# Editing a minibinder against a DUF2147 protein

A phenylalanine sits in a loop of the target, a DUF2147 domain-containing protein from Bacteroidota, with nonpolar neighbors beside it and charged strand residues nearby. A 94-residue minibinder is modelled against this surface. All structures and binding outcomes here come from computation rather than measurement.

Target: MKTIRLTWATLLLSAVSALSSLLMAQEAKDIIGIWMPSEGTSYIRIFKEKGKEKYHGKIVWLKEPNDESGNPKTDPDGKPILNMINLKNFVFEDKEWVDGTIYDPKSGNTYYCTIEMADGNKLEVRGSLDPFGLVGRTDTWVRMKTK

Starting binder: SDEKAKELKEALKEVVELAEIAKEKGLDAKVVIKALRKIFDEIVKKFGLEDELGFFGKKKSGENADLSEILKKYDPEIVEIVKEIIKLAKELSN

Structure prediction before any mutation:
């Protein structure tokens, strides 16, 4: 019984792993593109660092780029939000982009961040207060089409 | 309230127990951590803490909330339980 259960479980795990690898082929470069967070008020361009296997993100569009006085919106330290690098240092590991951070320019807070691709057009972006993503929140980002 | 804080504390202690069992049984760290994330999300939802975390534009107007402010509402023991869960996640990842 134990031998039969181990053999079947091992065969099943091997088959599922092989099939999952074929059906779920994920490449590090798949995150590259322009993405819109669920609130719909910004576009983030994710790009690869030249010469390294690291990924970053830049705020490339804001729905409301200026404050009430007509000046560009700034974070709590007075830095312009448009064109800011707000995603930093992601590395691709086991079908996820991990070890990165996300900066929220409204609050001025930086969170640990892990990103998973749900399909070719959606990211699950999880920001957290701890490095393991335990105390956190996930947002769905949608790929913006390029023409 | 004291009753809501007591219920939150008990829920978090259950997470400690689950993490300890997973560590003792040698379960895959990535699988366990993903499970723990889901359990934390359910606790946040059950206790109405979603708006207080304030991630990704879900903050209350005019507030900057963080975990330490949220946890101070309940008591220092809750802070220590959360720290223990994070410690166990670190040990699983080693």
């Amino acid at each position: 019984m134990k031998t039969i259960r181990l053999t079947w479980a091992t065969l099943l795990l091997s088959a599922v792993s092989a099939l999952s690898s074929l059906l779920m082929a994920q490449e590090a470069k798949d995150i590259i593109g322009i993405w819109m967070p669920s609130e719909g008020t910004s576009y983030i361009r994710i790009f690869k660092e030249k010469g390294k296997e690291k990924y970053h993100g830049k705020i490339v569009w804001l729905k409301e780029p200026n404050d009430e006085s007509g000046n560009p919106k700034t974070d709590p330290d007075g830095k312009p939000i448009l064109n800011m690098i707000n995603l930093k240092n992601f590395v691709f590991e086991d079908k996820e982009w991990v070890d990165g951070t996300i900066y929220d320019p409204k609050s001025g807070n930086t969170y640990y961040c892990t990103i998973e691709m749900a399909d070719g057009n959606k990211l699950e972006v999880r920001g957290s207060l701890d490095p393991f993503g335990l105390v956190g929140r996930t947002d769905t980002w949608v790929r913006m089409k390029t023409k | 309230s004291d009753e809501k804080a007591k219920e939150l504390k008990e829920a978090l202690k259950e997470v400690v127990e689950l993490a300890e069992i997973a560590k003792e049984k040698g379960l895959d760290a990535k699988v366990v951590i993903k499970a723990l994330r889901k359990i934390f999300d359910e606790i946040v939802k059950k206790f109405g803490l979603e708006d207080e975390l304030g991630f990704f534009g879900k903050k209350k107007s005019g507030e900057n909330a963080d975990l330490s402010e949220i946890l101070k509402k309940y008591d220092p023991e809750i802070v220590e339980i959360v720290k223990e869960i994070i410690k166990l996640a670190k040990e699983l990842s080693n």

Edits always refer to the binder. Each variant is made from, and compared with, the current lead, initially the starting binder.

## 1. I33T+K34F

After I33T+K34F, predicted affinity is far lower. In helix 2, Ile33 packs against target Phe132, which the smaller, polar threonine only grazes. Phenylalanine at 34 gives up the lysine's salt bridges to target Glu96 and Glu116 and meets Leu19 instead. Either loss could explain the drop.

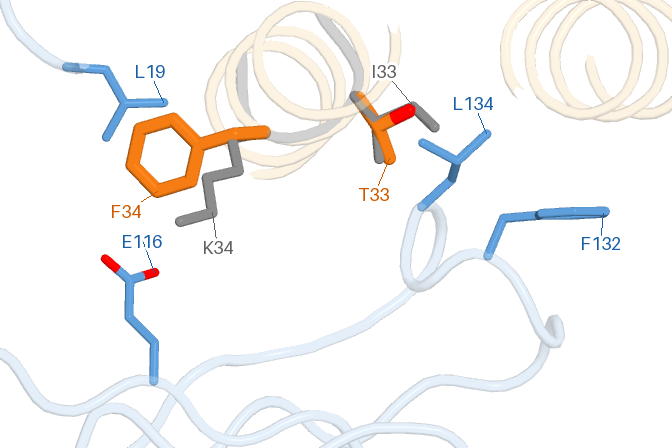
I33T+K34F near target Glu116 and Phe132, with old side chains gray, new ones orange and target residues blue. In every panel, a dashed line is a polar contact in that particular model; the discussion ignores those that don't recur across predictions.

## 2. K34R+F40H+F55Y+F56M

The modelled interface for K34R+F40H+F55Y+F56M is far worse than the current lead's. Arg34 keeps both salt bridges, and His40 still contacts target Leu134 and Val135. The binder shifts, however: in its loop, Tyr55 loses the broad contact Phe55 makes with target Tyr111, Gly127–Leu129, Gly136 and Arg137, and Met56 moves toward that patch. Disturbed loop packing is a plausible cause.

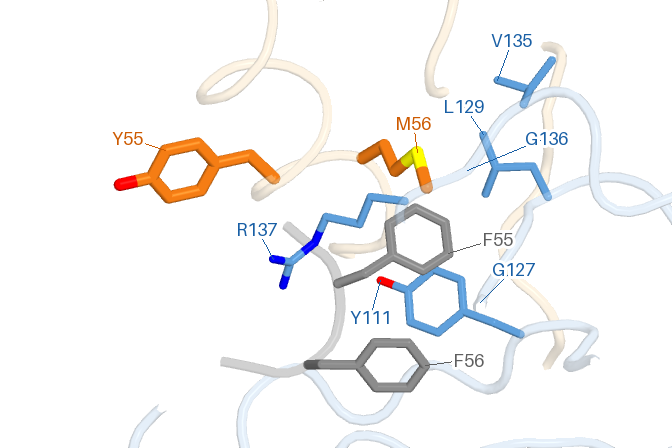
F55Y+F56M near target Tyr111, Leu129 and Arg137.

## 3. I33F+G57R

The I33F+G57R variant is predicted to be a far worse binder. Phe33 still meets target Phe132, while Arg57 only brushes target Asp104 and Ser107. The binder moves, and its Phe56 loses target Ile102 and Asp139. Added bulk at 33 or the loss of a flexible loop glycine may be responsible.

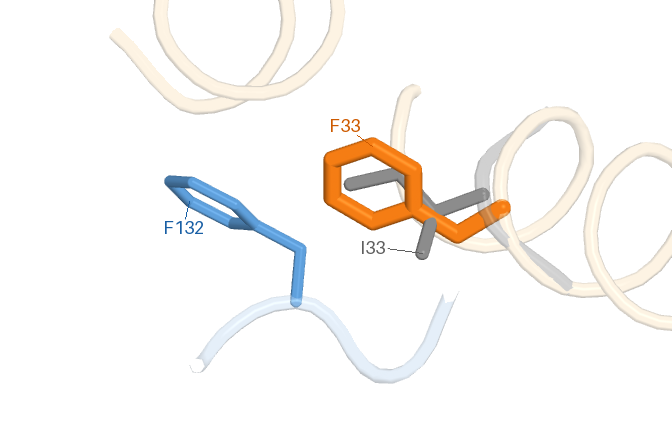
I33F beside target Phe132.

## 4. K30R+F56M

For K30R+F56M, computed binding is about unchanged, so neither edit is kept. Arg30 in helix 2 turns a glancing contact with target Asp94 into a salt bridge. Met56 loses the phenylalanine's packing on target Ile102, Val125, Gly127 and Asp139. Gain and loss may cancel, or that packing may be dispensable.

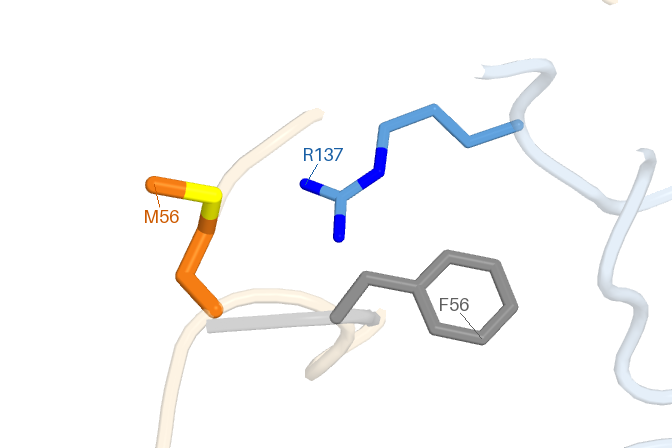
F56M near target Arg137.

## 5. L36A+D41P+F56Q+L67N

With L36A+D41P+F56Q+L67N in place, the binder is expected to bind far worse. No reliable pose emerges, so only the old contacts are informative. Leu36, Phe56 and Leu67 supply nonpolar packing, the leucines against target Leu134, Leu129 and Val135. Asp41 pairs with target Arg126, and proline both removes that charge and tends to break helices.

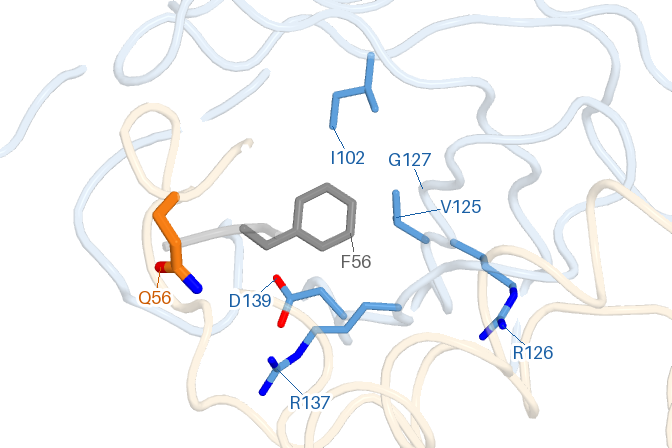
F56Q laid onto the earlier pose, near target Ile102, Val125 and Asp139.

## 6. K30P+F55T+I86E+S93Q

After K30P+F55T+I86E+S93Q, modelled affinity is far lower. Thr55 holds none of the phenylalanine's contacts, and Pro30 puts a proline in helix 2. In helix 5, Glu86 trades packing on target Asp130 and Phe132 for a likely repulsion from Asp130. Gln93 gains packing on Phe132, but the binder shifts and its Ile33 loses that ring.

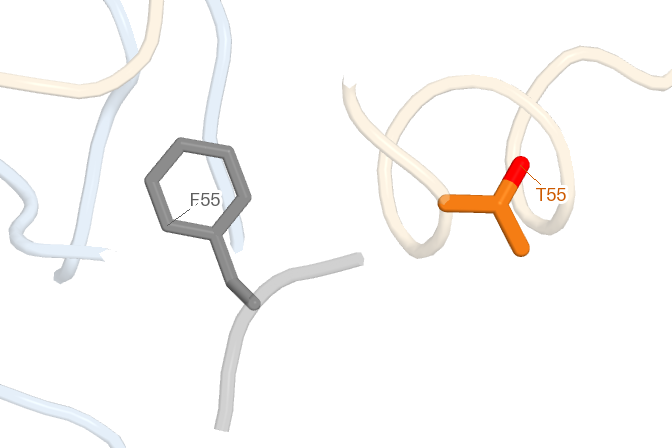
F55T, with no target residue close enough to be drawn.

## 7. F55I+E63K

The predicted interface for F55I+E63K is better, and this variant becomes the current lead. Ile55 covers the same target residues as phenylalanine, so an aromatic ring appears unnecessary there. Binder Gly54 gains a backbone hydrogen bond to target Tyr111, and Phe56 adds Thr138, suggesting a better-seated loop. Lys63 only skims target Asn109, but its charge reversal may also contribute.

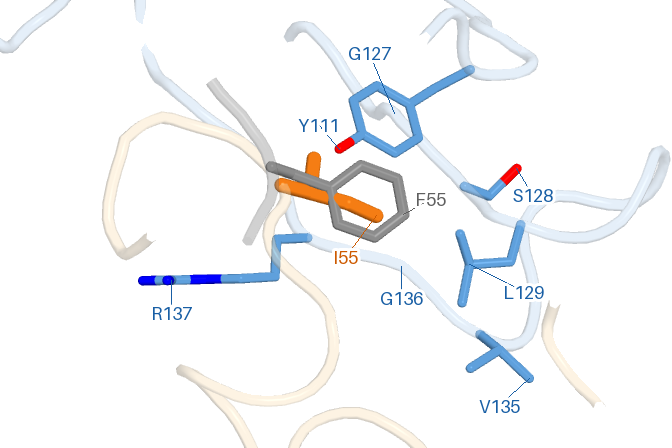
F55I among target Tyr111, Leu129 and Arg137.

## 8. A35E+I39E

The A35E+I39E variant is predicted to bind about as well as the current lead, which stays. Neither original helix 2 residue has a steady target contact. Glu35 now rests on target Leu11 and Glu39 grazes Thr7, both outside the main site, which may explain the indifference.

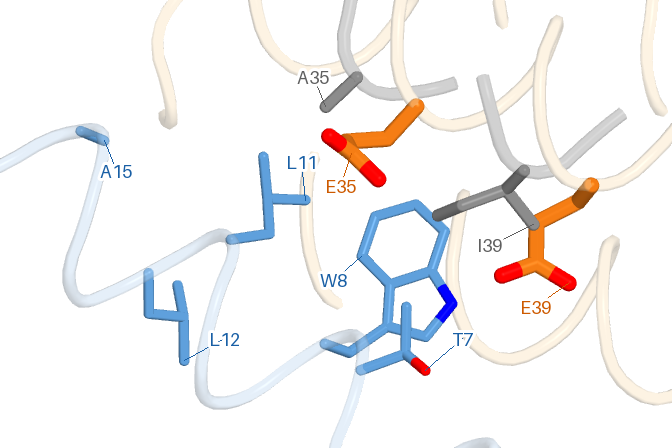
A35E+I39E near target Thr7 and Leu11.

## 9. E14I+R37H

For E14I+R37H, computed binding is weakened. Ile14 in helix 1 loses only faint contacts with the target's N terminus. His37 keeps the arginine's packing on target Arg126, Gly133 and Leu134 and its hydrogen bond to the Phe132 backbone, while relieving a close approach of like charges. The pose shifts, but the contacts do not explain the decline.

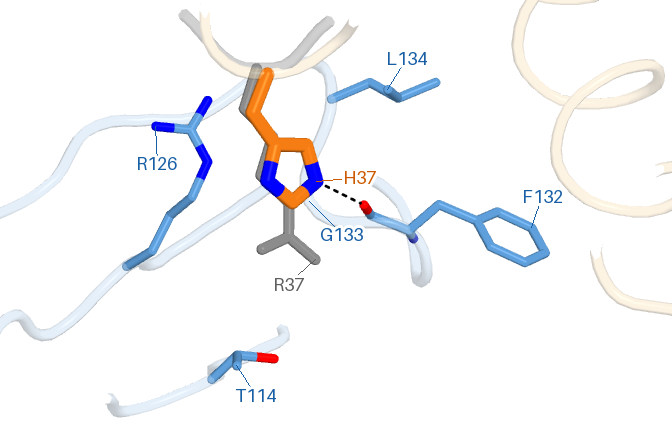
R37H beside target Arg126, Phe132 and Leu134.

## 10. A35E+K38E+G54D+S93A

With A35E+K38E+G54D+S93A in place, the binder is expected to bind about the same, and the edits are dropped. Positions 35, 38 and 93 have little or no target contact before or after. Asp54 loses the glycine's hydrogen bond to target Tyr111, perhaps offset by new packing of binder Glu50 and Leu53 on target Arg137.

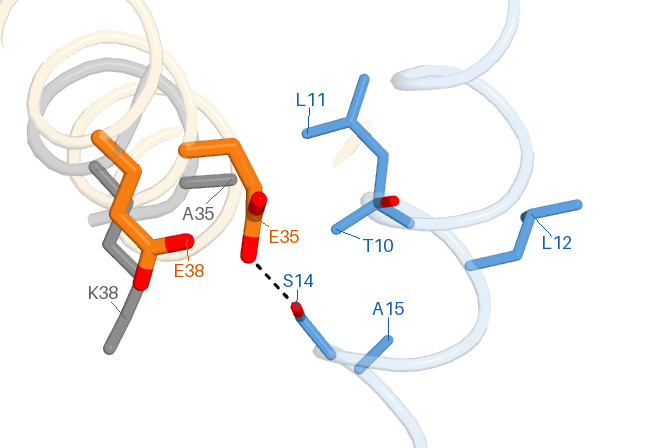
A35E+K38E near target Thr10 and Leu11.

## 11. E17D+A65Y

After E17D+A65Y, predicted affinity is about the same, and the current lead stands. Ala65 in the binder's loop packs on target Asn109 and Tyr111, whereas tyrosine only brushes Asn109, Thr110 and Leu129. The larger ring apparently finds no pocket. Asp17 in helix 1 merely grazes target Lys2.

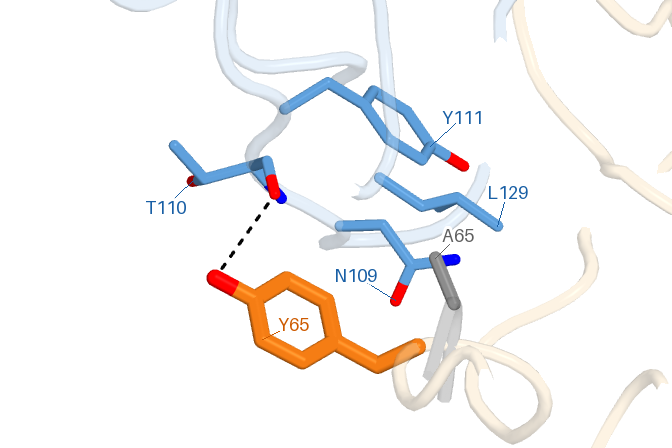
A65Y near target Asn109, Tyr111 and Leu129.

## 12. A35L+A65G

The modelled interface for A35L+A65G roughly equals the current lead's, so neither edit is retained. Leu35 makes no steady contact, and Gly65 keeps only a light touch on target Asn109. Alanine's packing at 65 therefore seems to contribute little.

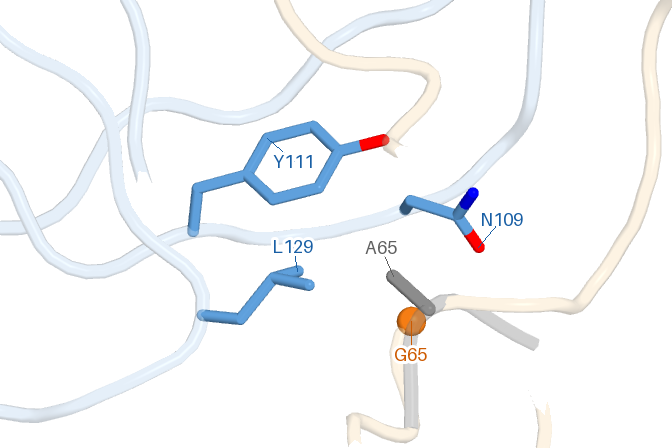
A65G near target Asn109 and Tyr111.

## 13. E17H+K34L+I55L+F56A

The E17H+K34L+I55L+F56A variant is predicted to be a far worse binder. His17 stays clear of the target, but Leu34 forfeits both salt bridges. Leu55 keeps only target Leu129 and Gly136, and Ala56 scarcely reaches Arg137. The binder shifts, probably because helix 2 and the loop lose their grip together.

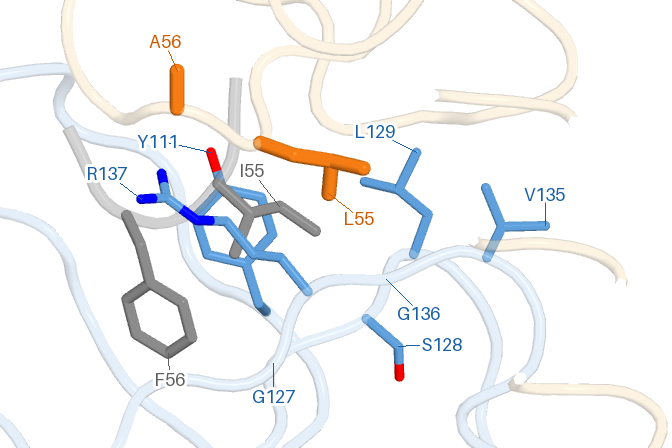
I55L+F56A near target Leu129, Gly136 and Arg137.

## 14. I86L+K90R

For I86L+K90R, computed binding is essentially unchanged, and the current lead remains. In helix 5, Leu86 keeps target Asp130 but loses Phe132, while Arg90 lies against Phe132 as lysine does. Binder Gly54 also loses its hydrogen bond. Preserving side-chain character seems sufficient at these two positions.

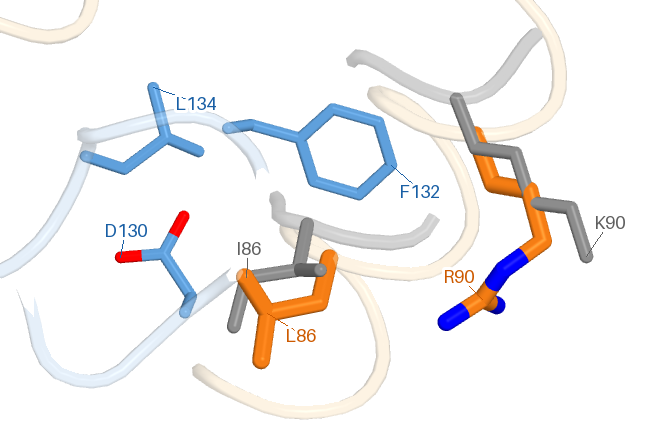
I86L+K90R beside target Asp130 and Phe132.

## 15. A11E+K25E+F40M+V44W

With A11E+K25E+F40M+V44W in place, the binder is expected to bind better, and all four edits enter the current lead. In helix 2, Met40 loosens the phenylalanine's contact with target Leu134 and Val135, while Trp44 reaches Val135, which the short valine does not. Binder Asp51 gains a salt bridge to target Arg137. The helix 1 glutamates make no steady contact, so repacking around Val135 is a plausible explanation, though no edit is isolated.

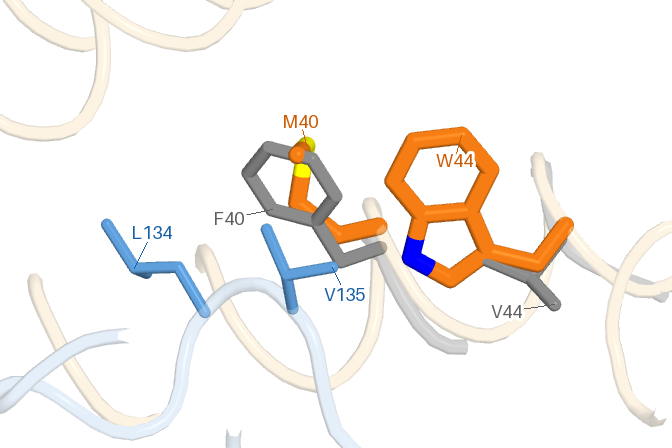
F40M+V44W beside target Leu134 and Val135.

## 16. K30N+L53D+A65L+K90M

After K30N+L53D+A65L+K90M, predicted affinity is lower. In the current lead, Lys30 forms salt bridges with target Asp94 and Glu96; asparagine keeps only a hydrogen bond to Asp94. Asp53 in helix 3 abandons the leucine's packing on target Val135 and Gly136. Leu65 exchanges a backbone hydrogen bond to target Asn109 for packing on Tyr111 and Leu129, and Met90 stays on Phe132. The pose shifts and binder Asp51 loses its salt bridge, so lost charge pairs and packing may share the cost.

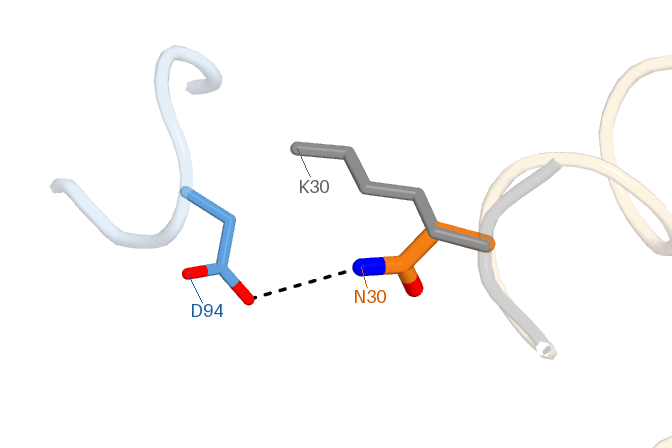
K30N beside target Asp94.

## The final design

Variant 15, carrying A11E+K25E+F40M+V44W+F55I+E63K, is the overall best. It is predicted to bind far better than the starting binder, with a confidently modelled interface.

Final binder: SDEKAKELKEELKEVVELAEIAKEEGLDAKVVIKALRKIMDEIWKKFGLEDELGIFGKKKSGKNADLSEILKKYDPEIVEIVKEIIKLAKELSN

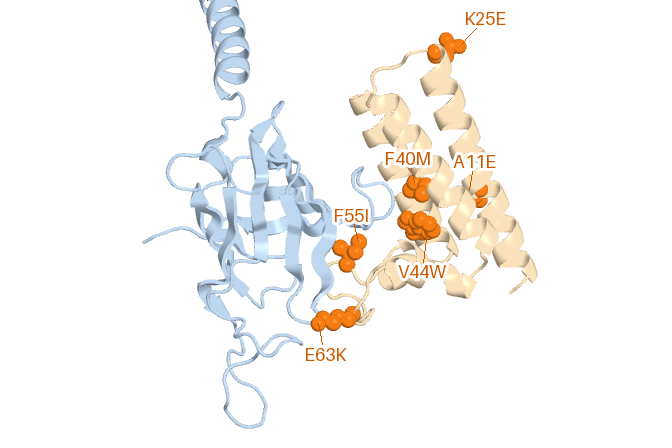
The final complex, with the target pale blue, the binder pale orange and side chains that differ from the start as orange spheres.

## What the target wants

The predictions favor nonpolar cover for the target loop spanning Leu129 to Val135. Binder Ile33, Ile86, Ala89 and the hydrocarbon stem of Lys90 surround Phe132, while Leu53, Leu67 and the large Trp44 meet Val135. In the binder's loop, the favored pair is Ile55 and Phe56, lying across the target strands around Gly127 and Arg137, although methionine at 56 is tolerated alongside K30R. Binder residues 61, 62, 64 and 65 add hydrogen bonds to target Asn109.

Around this packing, the models favor complementary charges: positive side chains at binder positions 30 and 34 for target Asp94, Glu96 and Glu116, and aspartates at 41 and 51 for target Arg126 and Arg137. Binder Arg37 is worth keeping despite its nearness to Arg126.

The predictions disfavor variants with prolines in helix 2, an uncharged residue at 34, acids at 53 or 86, or replacements at 55 that shed its broad contact. Because every variant combines edits, these single-position lessons remain inferences.